Scientist: The target is bacteriophage CI repressor, possibly just one domain of it: MTHSIQPNGVPELTLGWRIQMAIDAAGLKQTDLMDYFELSRGTISRWCRDDGVPPKRHQIMQIALMTGVNATWLETGKTPTGGGGGEENTDYGLKVRSSTN

The starting minibinder is: MSEEEEYSVKEVMRLLRRLEGVLDPEFIEYMESGLRRYLEYREAARRSGMPPSPRRERIDRLQLRIFYRLLMKEIEEEEEERRRR

This is the structural model for those sequences.
């Protein structure tokens, strides 16, 4: 229930839709993700429907590399051609979260 | 199982060690666990004389490559950050 229509009448392209798009564009199936992550079909299917717990950031990054899609776009929906991927404020799950000394 | 695969695991481990203190400890544990399982599975296959399946080899090799790519991206970001001072 995270699919909403924005005020401009355009449906929001959710993370789950982007994951399914990435899988399809790469010529893969959800079963390829099942085998790679060693997760159930139900879990992968729920990711693609935005139903319940989303994939962790490192899982999203692995999907991006597996499919060849841009990682920033997959995680955030932002296109790299329009604004460039210069904003690195988003923690992709690879670094310590705080920028403390 | 080839020596090239074992070398690649060692290289990924080296990159992980280089990024200790930078990477989230939970992510480090995740990657180390995957690498350890790969080595243990390979060792068990060697002892039993039953080679791993071609699909399992493809998946393991893909995972190793993806880990390498993730770590190299972080190293490049660290180097760029240092250059900016």
């Amino acid at each position: 229930m995270t699919h909403s229509i924005q005020p401009n009448g355009v449906p929001e392209l959710t993370l789950g839709w982007r994951i399914q798009m990435a899988i399809d564009a790469a010529g893969l199936k959800q079963t390829d993700l099942m085998d790679y992550f060693e997760l159930s079909r139900g879990t992968i299917s729920r990711w693609c429907r935005d139903d319940g717990v989303p994939p962790k950031r490192h899982q999203i990054m692995q999907i991006a590399l597996m499919t060849g899609v841009n990682a920033t776009w997959l995680e955030t929906g932002k296109t790299p051609t329009g604004g460039g991927g210069g904003e690195e404020n988003t923690d992709y799950g690879l670094k310590v979260r705080s920028s403390t000394n | 199982m080839s020596e090239e695969e074992e070398y690649s695991v060692k290289e990924v481990m080296r990159l992980l060690r280089r990024l200790e203190g930078v990477l989230d400890p939970e992510f480090i544990e995740y990657m180390e666990s995957g690498l350890r399982r790969y080595l243990e599975y390979r060792e068990a296959a060697r002892r039993s004389g039953m080679p791993p399946s071609p699909r399992r080899e493809r998946i393991d090799r893909l995972q190793l490559r993806i880990f390498y790519r993730l770590l190299m991206k972080e190293i490049e970001e660290e180097e760029e950050e240092r250059r900016r001072r």

All the structures and binding outcomes we discuss come from computation, not from experiment.

The first round mutates the binder from R to Y at position 37 and E to Y at position 74. What do the original residues touch?

Colleague: R37, in helix 2, forms a salt bridge with target E38, and E74, in helix 3, rests against target L94 and K95. The pair is a large predicted loss, with no reliable placement for the binder. Lost charge pairing or added bulk could be responsible.

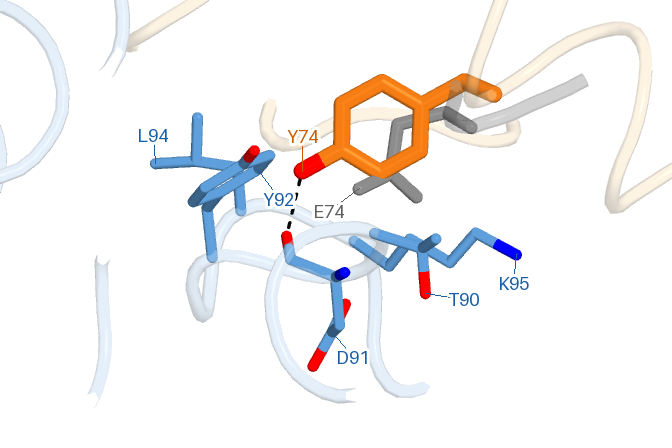
E to Y at position 74 near target L94 and K95, with the old side chain gray, the new one orange and target residues blue. Here and below, any dashes link polar atoms that lie close in one sampled model; some don't hold up in repeat predictions, and the text doesn't count them.

Scientist: What about R to H at position 55 and I to V at position 66?

Colleague: Both are in helix 3. R55 pairs with target D32 and D35, while I66 lies against target Y36, Q62, L65 and M66. The variant is more likely to bind, by the model, and becomes the best design so far. H55 hydrogen-bonds to D35, V66 keeps all but the Y36 contact, and binder I59 now reaches D32. Smaller side chains may let the helix settle better.

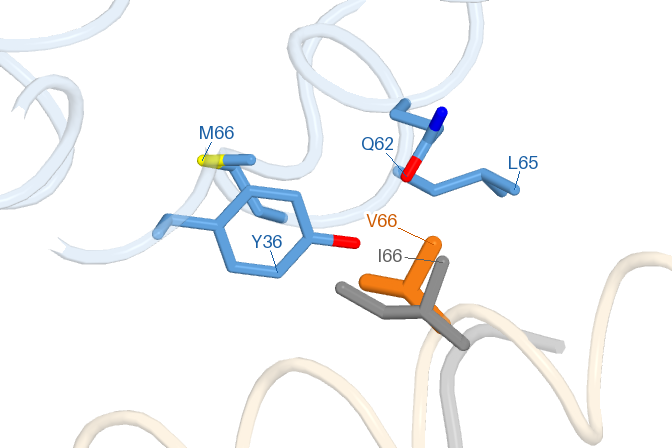
I to V at position 66, with target Y36, Q62, L65 and M66.

Scientist: On that design, what about R to Q at position 37 and E to Q at position 74?

Colleague: These form salt bridges with target E38 and K95, respectively. The mutations are predicted to be severely damaging, leaving the binding position uncertain. Glutamine is polar and not bulky, so lost charge looks a likelier cause than crowding, though I cannot say at which site.

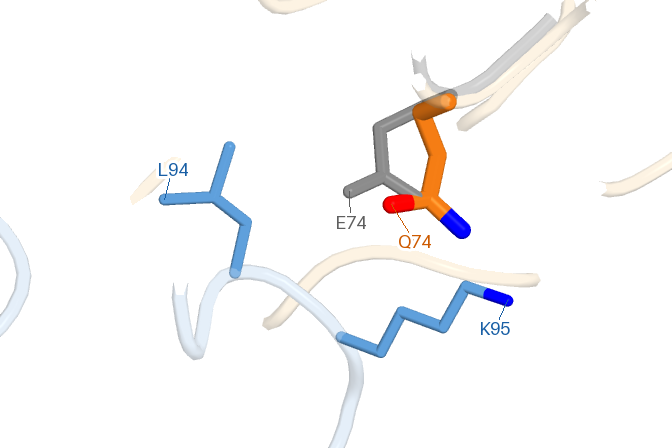
E to Q at position 74, overlaid on the earlier pose, with target L94 and K95.

Scientist: And L to S at position 70 with K to S at position 73?

Colleague: From helix 3, L70 touches target L65, Y92 and L94, and K73 touches target T90 and Y92. The predicted loss is large, and no dependable complex emerges. Serine is probably too short and polar to cover this greasy surface.

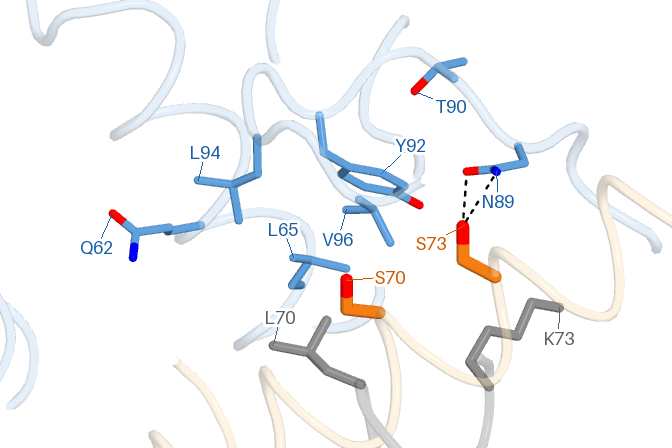
The serine mutations at positions 70 and 73, with target residues including L65, T90, Y92 and L94.

Scientist: Suppose we take L to F at position 23 and L to M at position 70?

Colleague: L23, in a loop, shares target L94 with L70. The pair is predicted to be tolerated, without displacing the best design so far. F23 adds target K95, and M70 meets target M61, Q62, L65 and L94. Methionine plausibly preserves the hydrophobic cover that serine cannot supply.

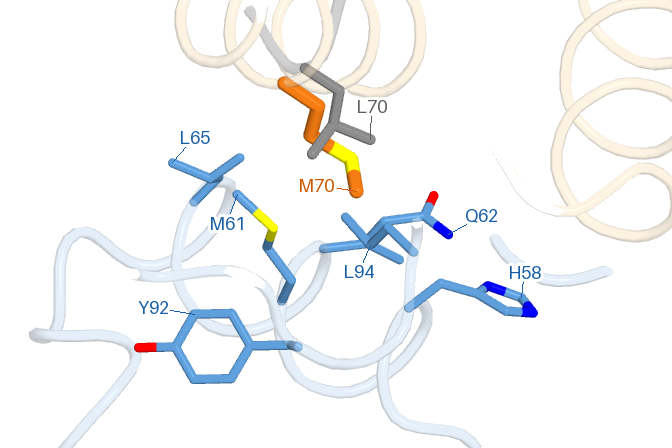
L to M at position 70, with target residues including M61, Q62, L65 and L94.

Scientist: How about R to E at position 69 and E to R at position 80?

Colleague: Both lie in helix 3, where R69 grazes target L65 and E80 has no lasting contact. This is a predicted gain, and both mutations carry forward. E69 sits more fully against L65, and R80 brushes target T90. Closer packing may help, but the charge reversals cannot be judged separately.

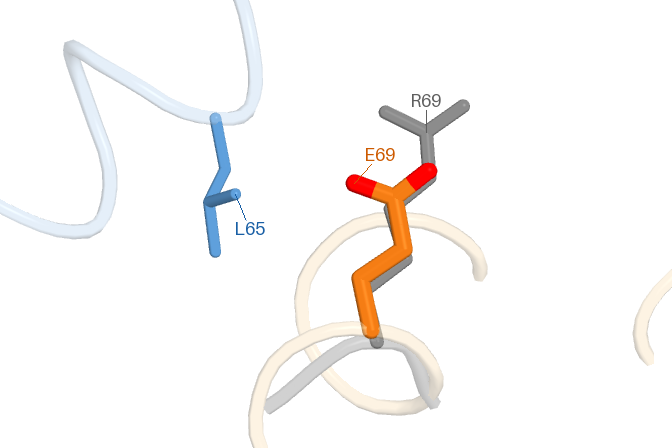
R to E at position 69, with target L65.

Scientist: Next, M to E at position 13 and K to M at position 73?

Colleague: M13, in helix 1, makes no sustained target contact, and K73 leans on target Y92. The combination is predicted to be advantageous and is kept. E13 stays off the interface, while M73 touches target M61, L65 and Y92. An uncharged chain probably suits that hydrophobic patch, although E13 could contribute indirectly.

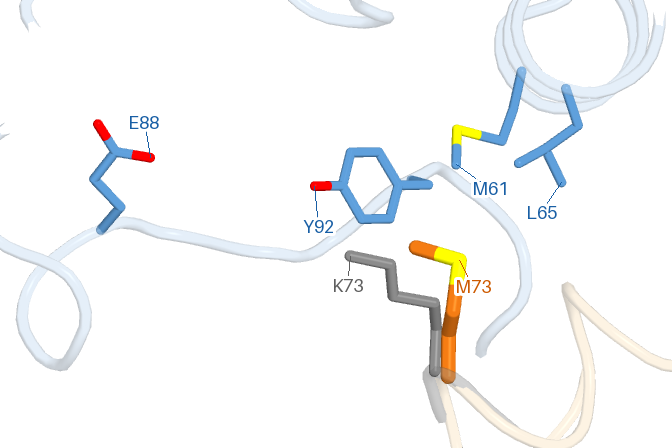
K to M at position 73, with target M61, L65, E88 and Y92.

Scientist: What of S to T at position 48 and R to A at position 84?

Colleague: S48, in helix 2, is off the interface, and R84, near the binder's end, just skims target E87. Predicted binding is essentially unchanged, so neither is adopted. Neither new residue engages the target, and there seems to be little to lose here.

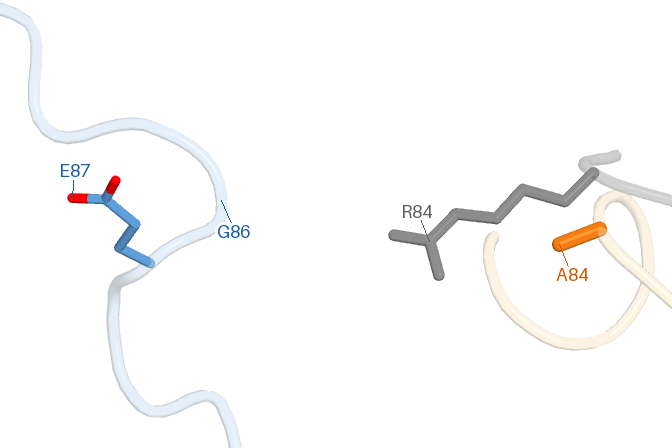
R to A at position 84, with target G86 and E87.

Scientist: And I to R at position 59 with E to G at position 69?

Colleague: I59, in helix 3, nestles against target D32, D35 and Y36, while E69 now only grazes target L65. By the model, this variant is far less likely to bind. R59 pairs with target E38 and hydrogen-bonds to the backbone of D35 and Y36. However, binder R37 stops packing against E38, and binder Q63 loses its hydrogen bond to Y36. The arginine may disrupt its neighbours, and glycine may weaken the helix.

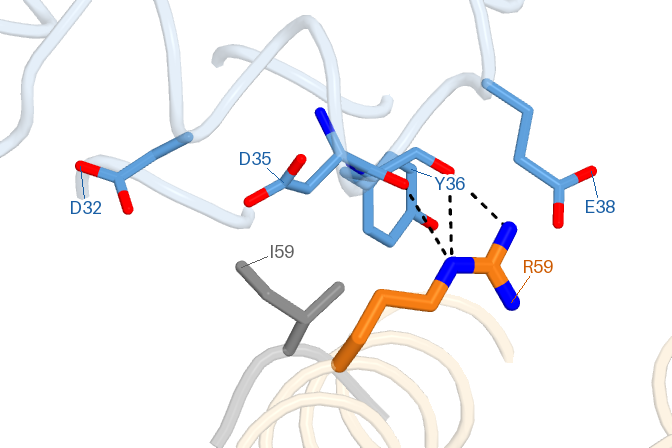
I to R at position 59, with target D32, D35, Y36 and E38.

Scientist: What if it is I to V at position 59, with Q to E at position 63?

Colleague: I59 has those same contacts, and Q63, a turn along, lies against target Y36 and hydrogen-bonds to its backbone. A large predicted loss follows, with no trustworthy pose. Valine offers less packing, and glutamate lacks the amide hydrogen-bond donor while bringing negative charge to an acidic patch. Either could matter.

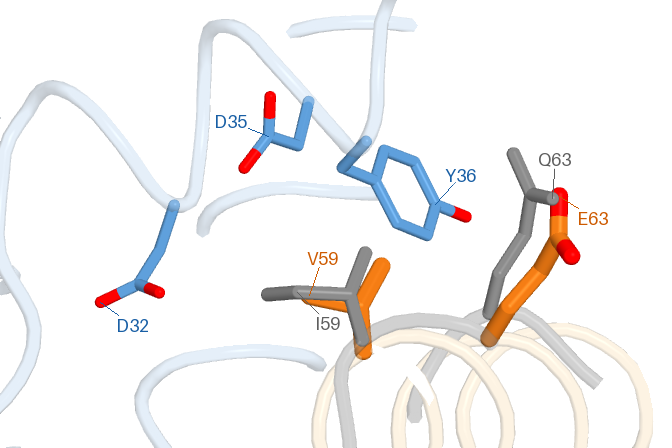
The mutations at positions 59 and 63, with target D32, D35 and Y36.

Scientist: How does V to I at position 22 fare with R to A at position 84?

Colleague: V22, in the loop, touches target K95 and makes a backbone hydrogen bond with target V96, while R84 skims target E87. The predictions show no real change, and the pair is left behind. A84 loses its contact, but I22 keeps both, as expected for a similar side chain and a backbone bond.

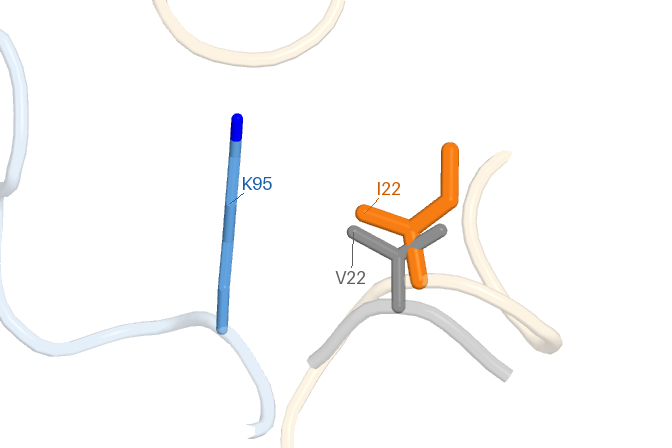
V to I at position 22, with target K95.

Scientist: Then D to E at position 24 and E to I at position 74?

Colleague: The backbone of loop residue D24 bonds to that of target L94. E74 touches L94 and forms a salt bridge with target K95. These are predicted to be tolerated, but are not kept. E24 retains the bond and adds packing against target L94, K95 and V96. I74 touches only L94, and binder L70 loses target Q62. The salt bridge seems dispensable, unless E24 compensates.

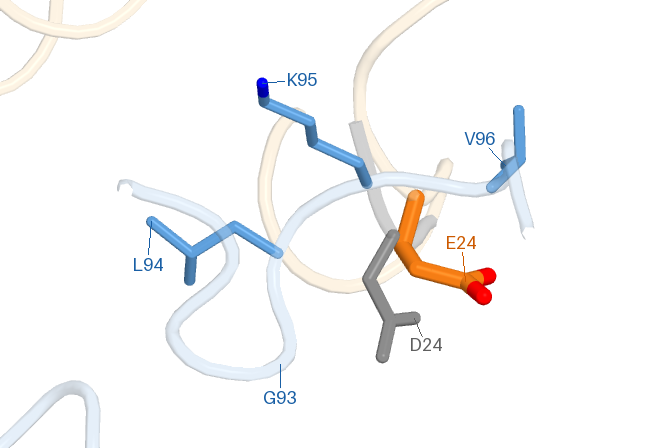
D to E at position 24, with target G93, L94, K95 and V96.

Scientist: And L to F at position 23 with E to F at position 74?

Colleague: Both touch target L94, and E74 also pairs with K95. This design is less likely to bind, by the model. Both phenylalanines meet L94, and F23 reaches K95. New salt bridges, from binder E26 to target K56 and binder E81 to K95, do not rescue it. F23 is tolerated in its other pairing, so I suspect F74, or crowding between two rings.

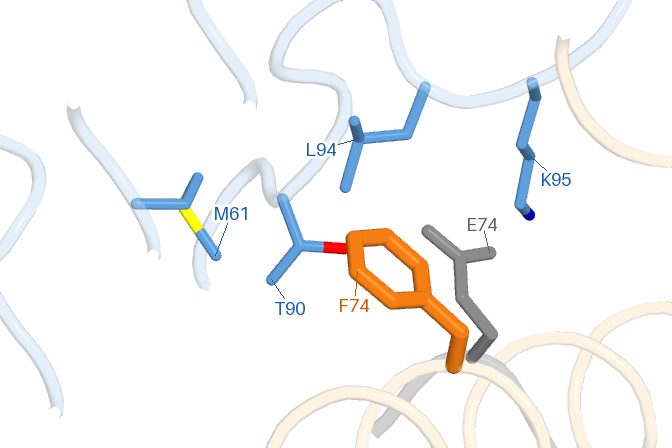
E to F at position 74, with target M61, T90, L94 and K95.

Scientist: What about L to V at position 23 and Y to R at position 68?

Colleague: L23 rests on target L94, and Y68, in helix 3, has no regular target contact. The result is a predicted gain, giving a new best design so far. Neither new residue holds on to the target, but the pose shifts and binder Y30 gains packing against target H58. The local contacts do not explain the gain, though the repositioning might.

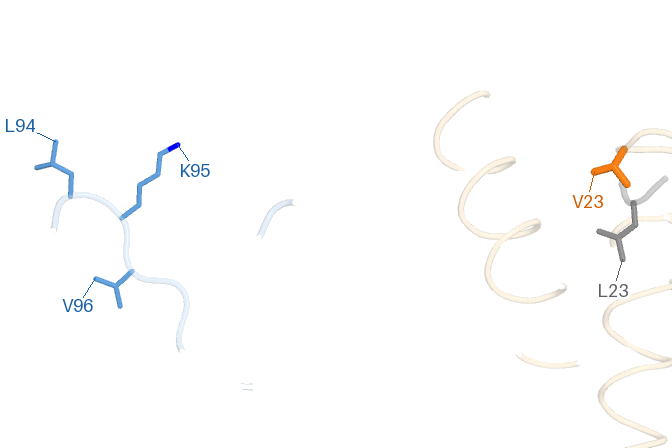
L to V at position 23, with target L94, K95 and V96.

Scientist: From there, Q to K at position 63 and M to A at position 72?

Colleague: Q63 has its packing and backbone bond with target Y36, while M72, also in helix 3, is off the interface. The pair is predicted to be neutral and is not adopted. A72 makes no contact either. K63 stays against Y36 and trades the hydrogen bond for a salt bridge with target E38, apparently an even exchange.

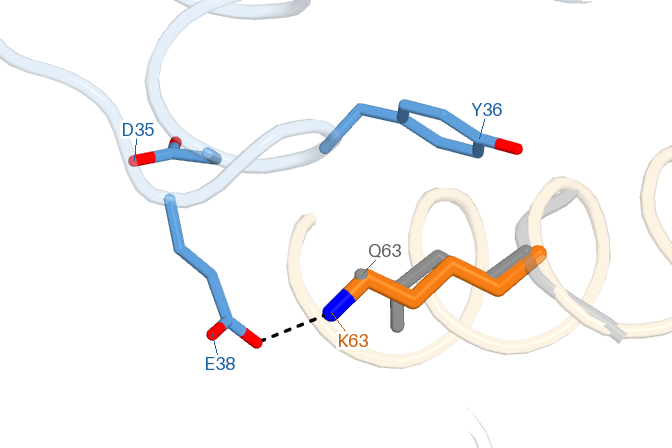
Q to K at position 63, with target D35, Y36 and E38.

Scientist: And R to A at position 56 with E to I at position 77?

Colleague: In helix 3, R56 brushes target D35, and E77 forms a salt bridge with target R57. The predicted loss is large, with no convincing pose. Losing the bridge is a plausible cause, but R56 may also help through its charge near the acidic patch.

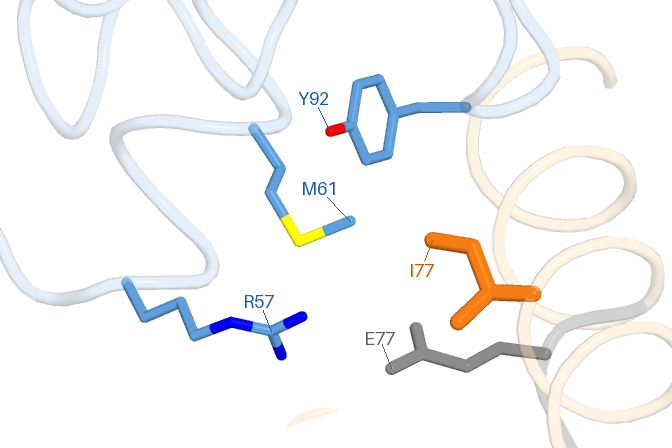
E to I at position 77, with target R57, M61 and Y92.

Scientist: Which design is best overall?

Colleague: The one carrying E13, V23, H55, V66, R68, E69, M73 and R80. By the model, it is far more likely to bind than the starting design, and its interface is confidently predicted: MSEEEEYSVKEVERLLRRLEGVVDPEFIEYMESGLRRYLEYREAARRSGMPPSPHRERIDRLQLRVFRELLMMEIEEEERERRRR

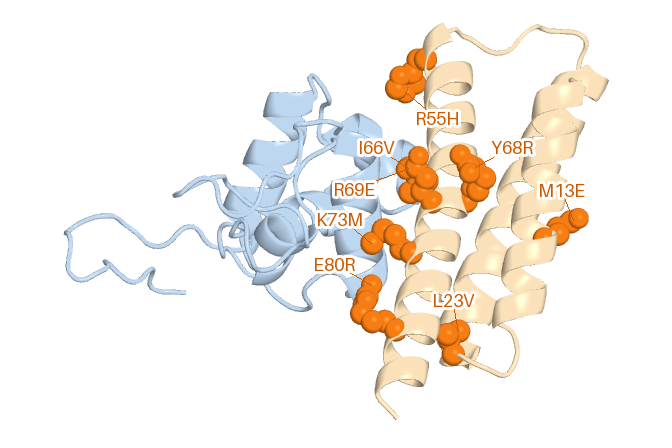
The final complex, with the target pale blue, the binder pale orange and the mutated side chains as orange spheres.

Scientist: So what does this target want from a binder?

Colleague: The predictions favor hydrophobic side chains along helix 3: I59 and L62 against target Y36, and V66, L70 and M73 over target L65. From helix 2, F27 and Y30 cover target H58, with Y30 also hydrogen-bonding to Q62.

Around that core, they favor complementary polar groups. Binder R37 pairs with target E38, R58 with D32 and H55 with D35, while glutamine or lysine at position 63 lies against Y36. Binder E26 and E77 meet target K56 and R57.

They disfavor serines at 70 and 73, removing the charges at 37 and 74 or at 56 and 77, and phenylalanines at both 23 and 74. Arginine at 59 with glycine at 69, and valine at 59 with glutamate at 63, are also best avoided. Because the mutations come in pairs, these predictions judge combinations more firmly than single residues.